Student: The target is a DinB-like domain-containing protein from Deinococcus: MNTQTFVADAFEQELSMFRSALDSVAAEEFAAPRLGHSPAWHALHIAEWLRLFALQDFGATYAHLGWEGSPWTASLCGTPLVTEQAGKTAILAELDRVGAEVVAQIRSLHDEQLIDMLRAPAAPTGERQRLAGLGMQLRHTAYHRGQLKLSLKDSA

The starting nanobody is: QVQLQESGGGLVQAGGSLRLSCAASGSTHSIIVSGWYRQAPGKEREFVATIPWNGGTNYADSVKGRFTISRDNAKNTVYLQMNSLKPEDTAVYYCAVLTLTSEGDLRSRVYWGQGTQVTVSS

Predicted complex (target, then binder):
Amino acid sequence: MNTQTFVADAFEQELSMFRSALDSVAAEEFAAPRLGHSPAWHALHIAEWLRLFALQDFGATYAHLGWEGSPWTASLCGTPLVTEQAGKTAILAELDRVGAEVVAQIRSLHDEQLIDMLRAPAAPTGERQRLAGLGMQLRHTAYHRGQLKLSLKDSA
Amino acid sequence: QVQLQESGGGLVQAGGSLRLSCAASGSTHSIIVSGWYRQAPGKEREFVATIPWNGGTNYADSVKGRFTISRDNAKNTVYLQMNSLKPEDTAVYYCAVLTLTSEGDLRSRVYWGQGTQVTVSS
């Protein structure tokens, strides 16, 4: 098994578990905050980070990368096509689309591409090695799956 | 840490033009959207224009067709070209940027300049 297959299989498994946790939430509660963030927010947050870093999609409009609560963010960012109010079906379709594209891309990488330095505005230098950043995104997805699952246990 | 310095304001006759500049320094790689806002006397600060890193510019309805936002990445500078100026455009113009952080401090996500005065006389 090569590195690409190992990483792609790990992402596929994690995204499946994250997707399952999201799917367990009723559609009418999908945008309701739980411990600060809604299931919709968690889904869009992960989809946007994967799209930004793994797919290097700097052409998109982003609103859920982690600056929630700023009064000026909406006018600065604009409105992405998929918002927290788009509904469970639309939001999960977006997560599924991005996740499938990320997994497929990872499986197609050549060995030399694993060490490419990618643009990463959040990194101290503005760059991050692809493999290191993919590892961070995998941990980040699991981190938010954990937060989501905990928030669902405290439904009072 | 991002610092912003506006310049290019001044007094101009109605129908005239000005070009504002906003030079960014510090961790400029973290900037993902730049924008201009303005505040007229007795009014709240309002959106004028934005330019995200993808170049897809957005404008307030009141300035569409007259103002153009642009960016010079080599100089870390954002510009606002203001044409066909009206007395109603008189305001302090503020540069703002949205930065991306990997986790954490919400207070570090939007940075503002100190503003530059634009006065349009009739």

Tutor: The structures here are computed, so every effect on binding is a prediction rather than a measurement.

Student: Numbering each chain sequentially, what comes of changing the binder's serine 30 to isoleucine and threonine 101 to phenylalanine?

Tutor: A large predicted loss, so the starting sequence remains the working design. Ser30 in CDR1 and Thr101 in CDR3 only graze the target's Pro121 and Ala122, respectively. The variant has no reliable placement; bulkier side chains may fit poorly beside this target loop.

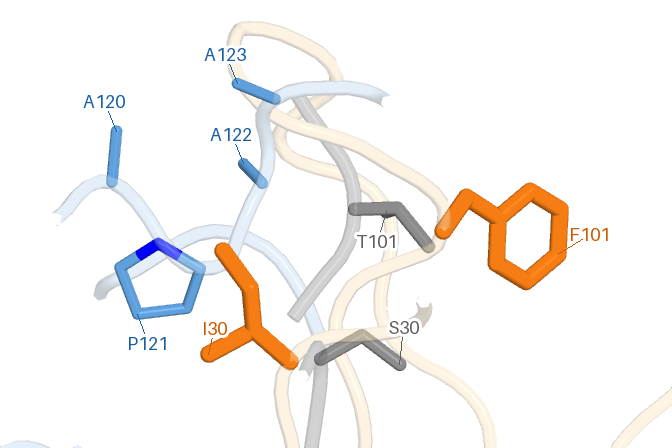
Serine 30 to isoleucine and threonine 101 to phenylalanine, overlaid on the earlier pose near target Pro121 and Ala122, with old side chains gray, new ones orange and target residues blue. Throughout, dashed lines are the polar contacts of just the one model drawn; the text counts only contacts that most of the models share.

Student: What about alanine 96 to tyrosine, glutamate 103 to phenylalanine and arginine 109 to asparagine?

Tutor: The variant scores far below the working design. These CDR3 residues have little contact beforehand: Ala96 brushes target Leu76, Arg109 brushes target Glu68, and Glu103 has no regular partner. Afterwards the pose is uncertain, and the contacts do not reveal why.

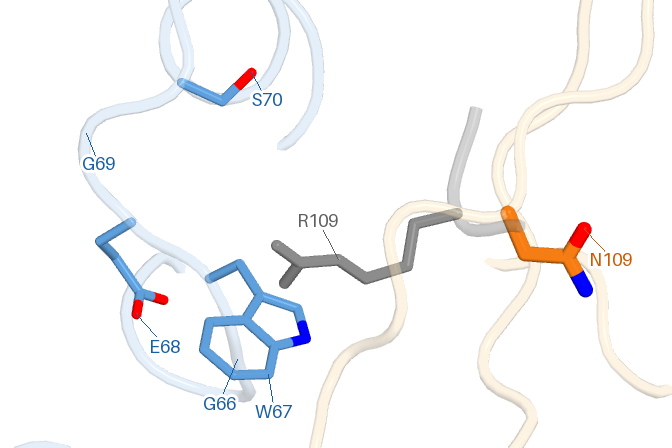
Arginine 109 to asparagine, with target residues Gly66 through Ser70.

Student: And leucine 106 to threonine with serine 108 to threonine?

Tutor: That is a predicted gain, and it becomes the working design. In CDR3, Leu106 only skims the target and Ser108 makes no lasting contact. Now Thr106 rests against target Trp49 and forms a backbone hydrogen bond with target Trp67, while Thr108 meets target Leu65 and Gly66.

Nearby, binder Asp105 hydrogen-bonds to target Tyr143 and binder Arg107 contacts target Glu68, though binder Asn54 loses a hydrogen bond. Threonine's branched side chain favors an extended backbone, which may help seat this stretch, but neither edit can be credited alone.

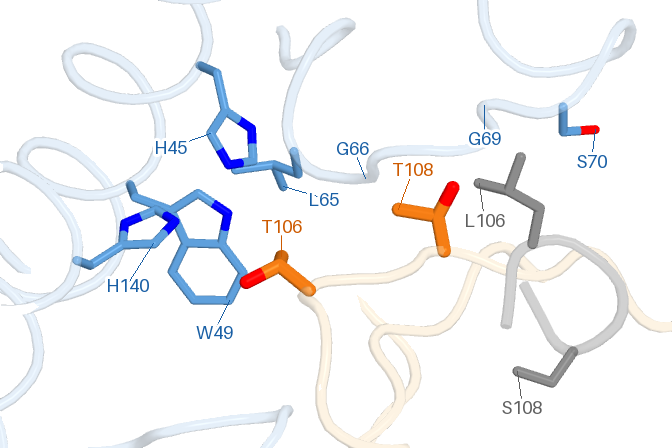
Leucine 106 to threonine and serine 108 to threonine, overlaid on the new pose near target Trp49, Leu65 and Gly66.

Student: How do glycine 55 to proline, leucine 100 to phenylalanine and serine 102 to glycine fare?

Tutor: They are predicted to weaken binding. In CDR3, Leu100 nestles among the target's Trp49, Leu65, Pro121 and Ala122. Phenylalanine keeps these and adds target Leu52, but binder Ile32 loses target Pro121. The ring may displace neighbors, or proline and glycine, both at marginal contacts, may alter loop flexibility.

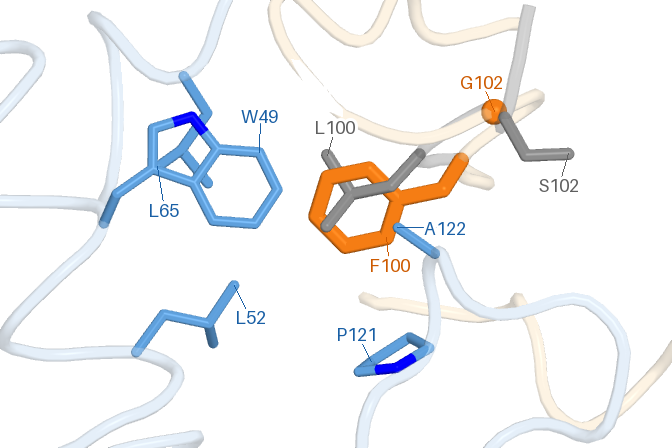
Leucine 100 to phenylalanine and serine 102 to glycine, near target Trp49, Leu52 and Ala122.

Student: Suppose we change isoleucine 31 to asparagine and threonine 108 to valine?

Tutor: Expect a weaker binder. CDR1 position 31 keeps its backbone hydrogen bond to target Arg119, and Val108 touches the same target residues as threonine. Yet binder Asp105 and Arg107 lose their links to target Tyr143 and Glu68. Valine resembles threonine without the hydroxyl, so that group may help position CDR3, although Asn31 could also be responsible.

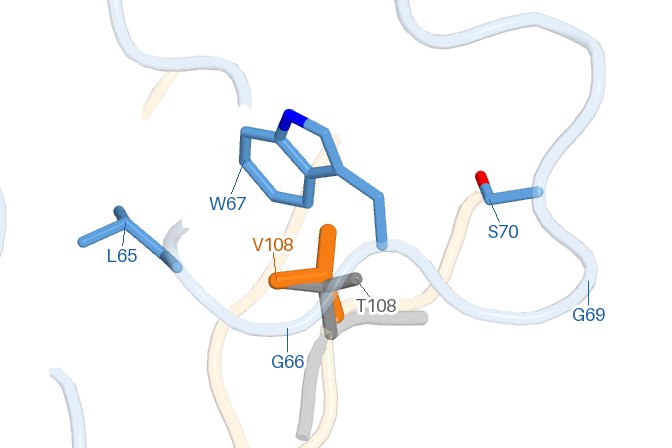
Threonine 108 to valine, beside target Leu65, Gly66 and Trp67.

Student: What happens with histidine 29 to phenylalanine, threonine 50 to leucine and asparagine 58 to tyrosine?

Tutor: The predicted loss is large, with no dependable pose. In CDR1, His29 hydrogen-bonds to the target backbone at Ala123 and Pro124, which phenylalanine's ring cannot do. That is a plausible cause, but CDR2 also gains bulk where Thr50 meets target Leu76 and Asn58 grazes target Gly78.

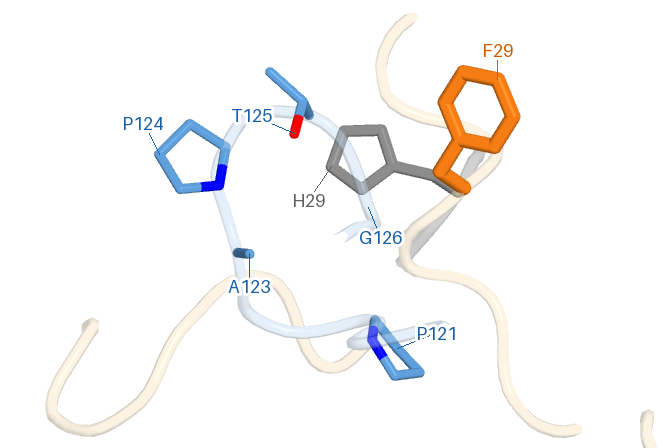
Histidine 29 to phenylalanine, overlaid on the earlier pose near target Ala123 through Gly126.

Student: And serine 34 to leucine, threonine 101 to valine and threonine 106 to tyrosine?

Tutor: These score far below the working design. The binder shifts, and positions 34 and 101 lose their faint contacts with target Leu76 and Ala122. Tyr106 gives up threonine's interactions with target Trp49 and Trp67, merely brushing target Gly66 and Glu68. Its ring may be too large here, though the other edits cloud that inference.

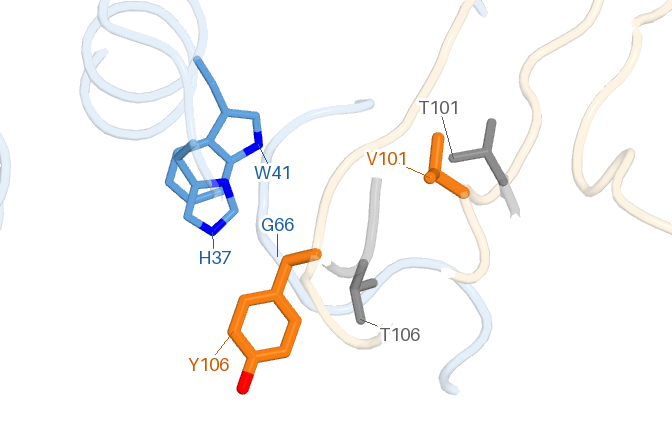
Threonine 106 to tyrosine and threonine 101 to valine, overlaid on the new pose with target His37, Trp41 and Gly66.

Student: What does asparagine 54 to threonine do alone?

Tutor: It is predicted to weaken binding sharply. Asn54 in CDR2 lies against target Phe58, while the threonine variant has no convincing pose. Asparagine suits tight turns and offers an amide for hydrogen bonding; the shorter, branched threonine may distort this loop.

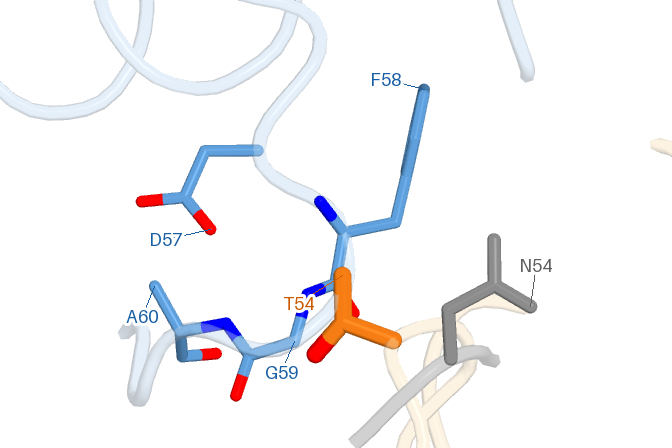
Asparagine 54 to threonine, overlaid on the earlier pose near target Phe58, Gly59 and Ala60.

Student: How about serine 30 to proline?

Tutor: A large predicted loss. Ser30 scarcely reaches target Pro121, yet replacing it leaves the complex without a trustworthy arrangement. With isoleucine here also part of a large loss, CDR1 may need a small, adaptable residue to position its neighbor His29.

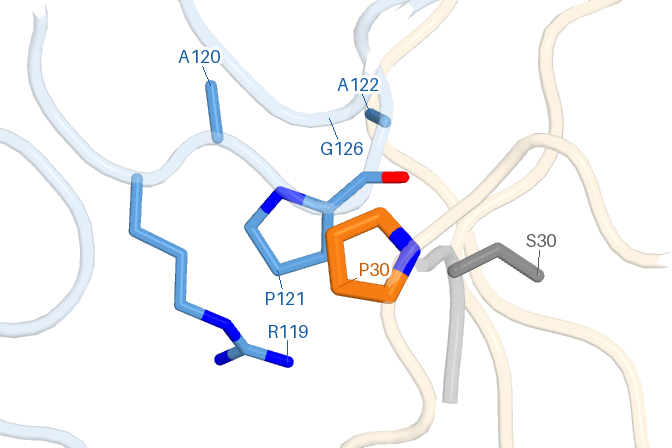
Serine 30 to proline, overlaid on the earlier pose near target Arg119 through Ala122.

Student: And valine 33 to serine?

Tutor: This is expected to be a stronger binder, and it becomes the working design. In CDR1, Val33 simply leans on target Leu76. Serine keeps that contact and adds a hydrogen bond to the leucine's backbone, probably satisfying a polar group that valine cannot. Other contacts rearrange, including the loss of binder Ile31's hydrogen bond to target Arg119.

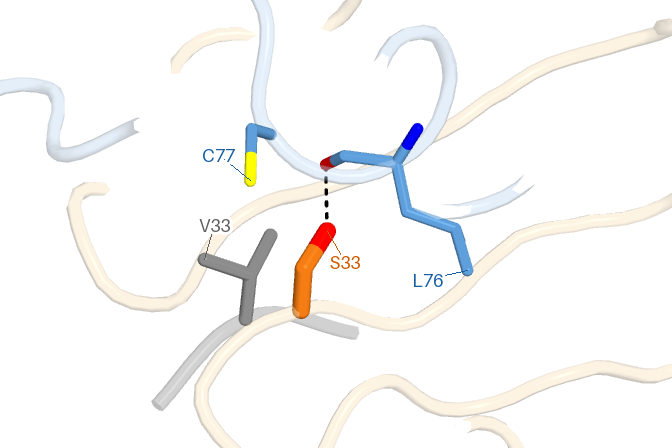
Valine 33 to serine, beside target Leu76 and Cys77.

Student: What follows from serine 34 to threonine, tryptophan 53 to leucine and glycine 56 to lysine?

Tutor: They are predicted to strengthen binding, and all three enter the working design. In CDR2, Trp53 touches the target's Leu52, Phe58, Tyr62 and Pro121, whereas leucine keeps only Phe58. Lys56 newly grazes target Gly59 and Thr61, and position 34 still just brushes target Leu76. These contacts do not explain the gain; perhaps a smaller residue lets CDR2 settle better.

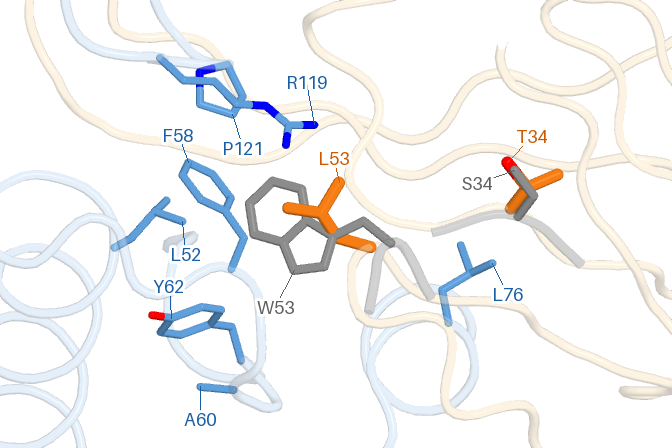
Tryptophan 53 to leucine and serine 34 to threonine, near target Phe58 and Leu76.

Student: What about threonine 50 to methionine, leucine 100 to methionine and threonine 108 to arginine?

Tutor: The combination scores below the working design. Met50 touches target Leu76 and Cys77 but lacks threonine's hydrogen bond to the Leu76 backbone. Met100 trades target Leu65 for Leu52 and Trp67. Arg108 loses target Gly66, and binder Asp105 and Thr106 lose their packing too. The longer side chains seem a poor exchange for a hydrogen bond and a well-seated CDR3.

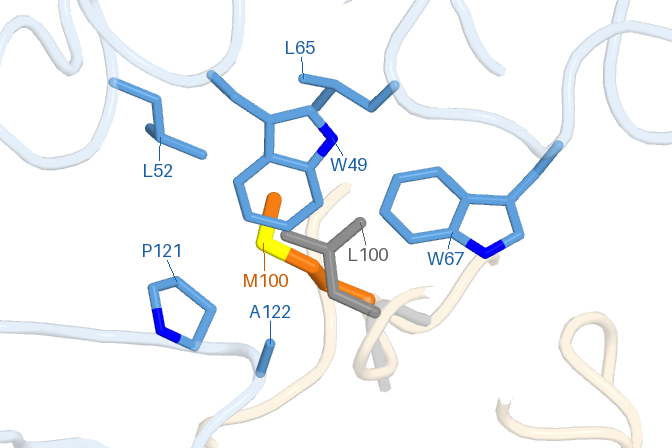
Leucine 100 to methionine, among target Trp49, Leu52, Leu65 and Trp67.

Student: And asparagine 58 to lysine, threonine 106 to leucine and arginine 107 to methionine?

Tutor: Together they give a predicted loss. Lys58 stays peripheral, while Leu106 keeps target Trp49 and adds target His140 and a backbone hydrogen bond with target Trp67. However, Met107 only skims target Glu68, which arginine lies against. Removing a positive charge beside that acidic residue may outweigh the added contacts.

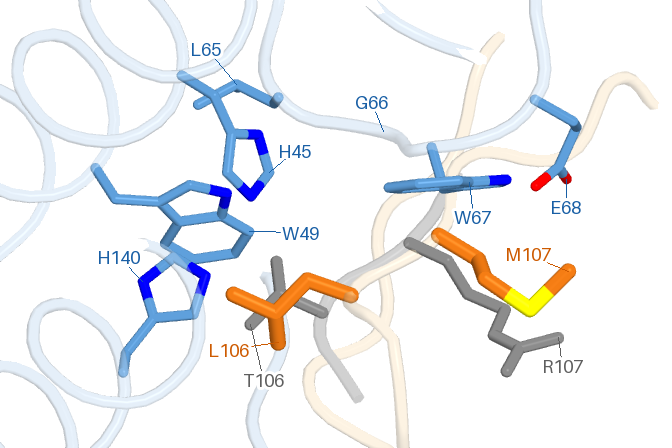
Threonine 106 to leucine and arginine 107 to methionine, near target Trp49, Glu68 and His140.

Student: How does valine 97 to tryptophan fare?

Tutor: It is expected to be a much weaker binder. Val97, at the base of CDR3, has slight contact with target Leu76, and tryptophan has none that persists. So small a change hardly explains the result; the large ring may disturb the nanobody's own loop packing.

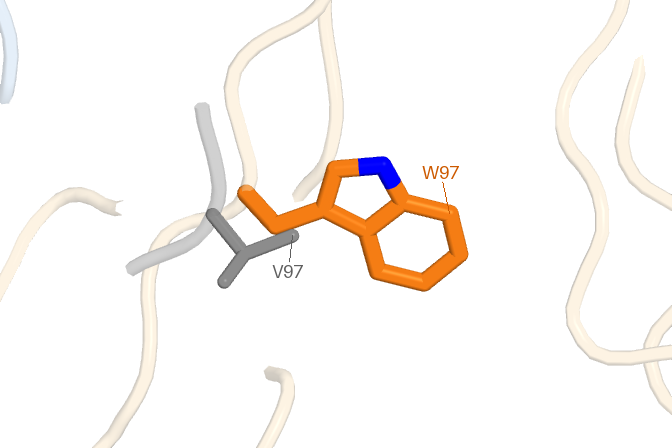
Valine 97 to tryptophan, with no target residue close enough to draw.

Student: What about serine 33 to alanine with leucine 100 to tryptophan?

Tutor: That pair is predicted to weaken binding. Ala33 still touches target Leu76 but loses serine's hydrogen bond. Trp100 keeps leucine's partners and adds target Trp67, while binder Leu98, Asp105 and Thr108 lose their contacts with target Leu76, Tyr143 and Gly66. Either the missing hydroxyl or crowding in CDR3 could be responsible.

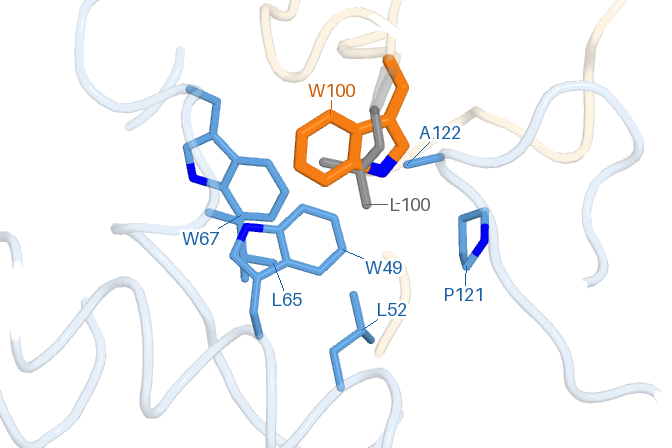
Leucine 100 to tryptophan, among target Trp49, Leu65, Trp67 and Pro121.

Student: Which design is best overall?

Tutor: The working design carrying Ser33, Thr34, Leu53, Lys56, Thr106 and Thr108. It scores far above the start and has a confidently predicted interface: QVQLQESGGGLVQAGGSLRLSCAASGSTHSIISTGWYRQAPGKEREFVATIPLNGKTNYADSVKGRFTISRDNAKNTVYLQMNSLKPEDTAVYYCAVLTLTSEGDTRTRVYWGQGTQVTVSS

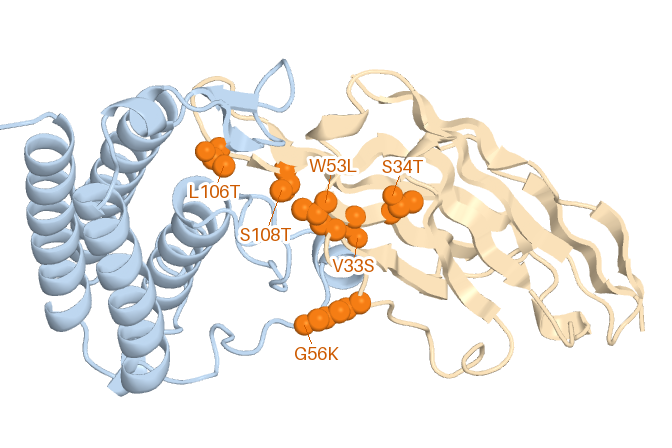
The final complex, with the target pale blue, the binder pale orange and side chains that differ from the start as orange spheres.

Student: So what does this target want from a binder?

Tutor: The predictions favor nonpolar packing combined with hydrogen bonds to the target's backbone. Around target Trp72, Ser75 and Leu76, the binder supplies framework residues Tyr37, Arg45, Phe47 and Trp112, plus Leu98 and Val110, although none of these is varied. Its small hydroxyl-bearing Ser33 and Thr50 bond to the Leu76 backbone.

Polar binder residues suit the target's loops: His29 at Ala123 through Gly126, Asn54 at Gly59 through Thr61, and Ser102 at Ala122 and Arg128. Leucine appears sufficient at binder position 53, against target Phe58, and at 100, between target Trp49 and Pro121. Further along CDR3, the favored pattern is Asp105 against target Tyr143, threonines at 106 and 108, and positive Arg107 beside target Glu68.

The clearest things to avoid, each a large predicted loss alone, are proline at binder position 30, threonine at 54 and tryptophan at 97. Combined edits also argue, less firmly, against larger residues at 100 and against removing hydrogen-bonding groups at 29, 33 and 50.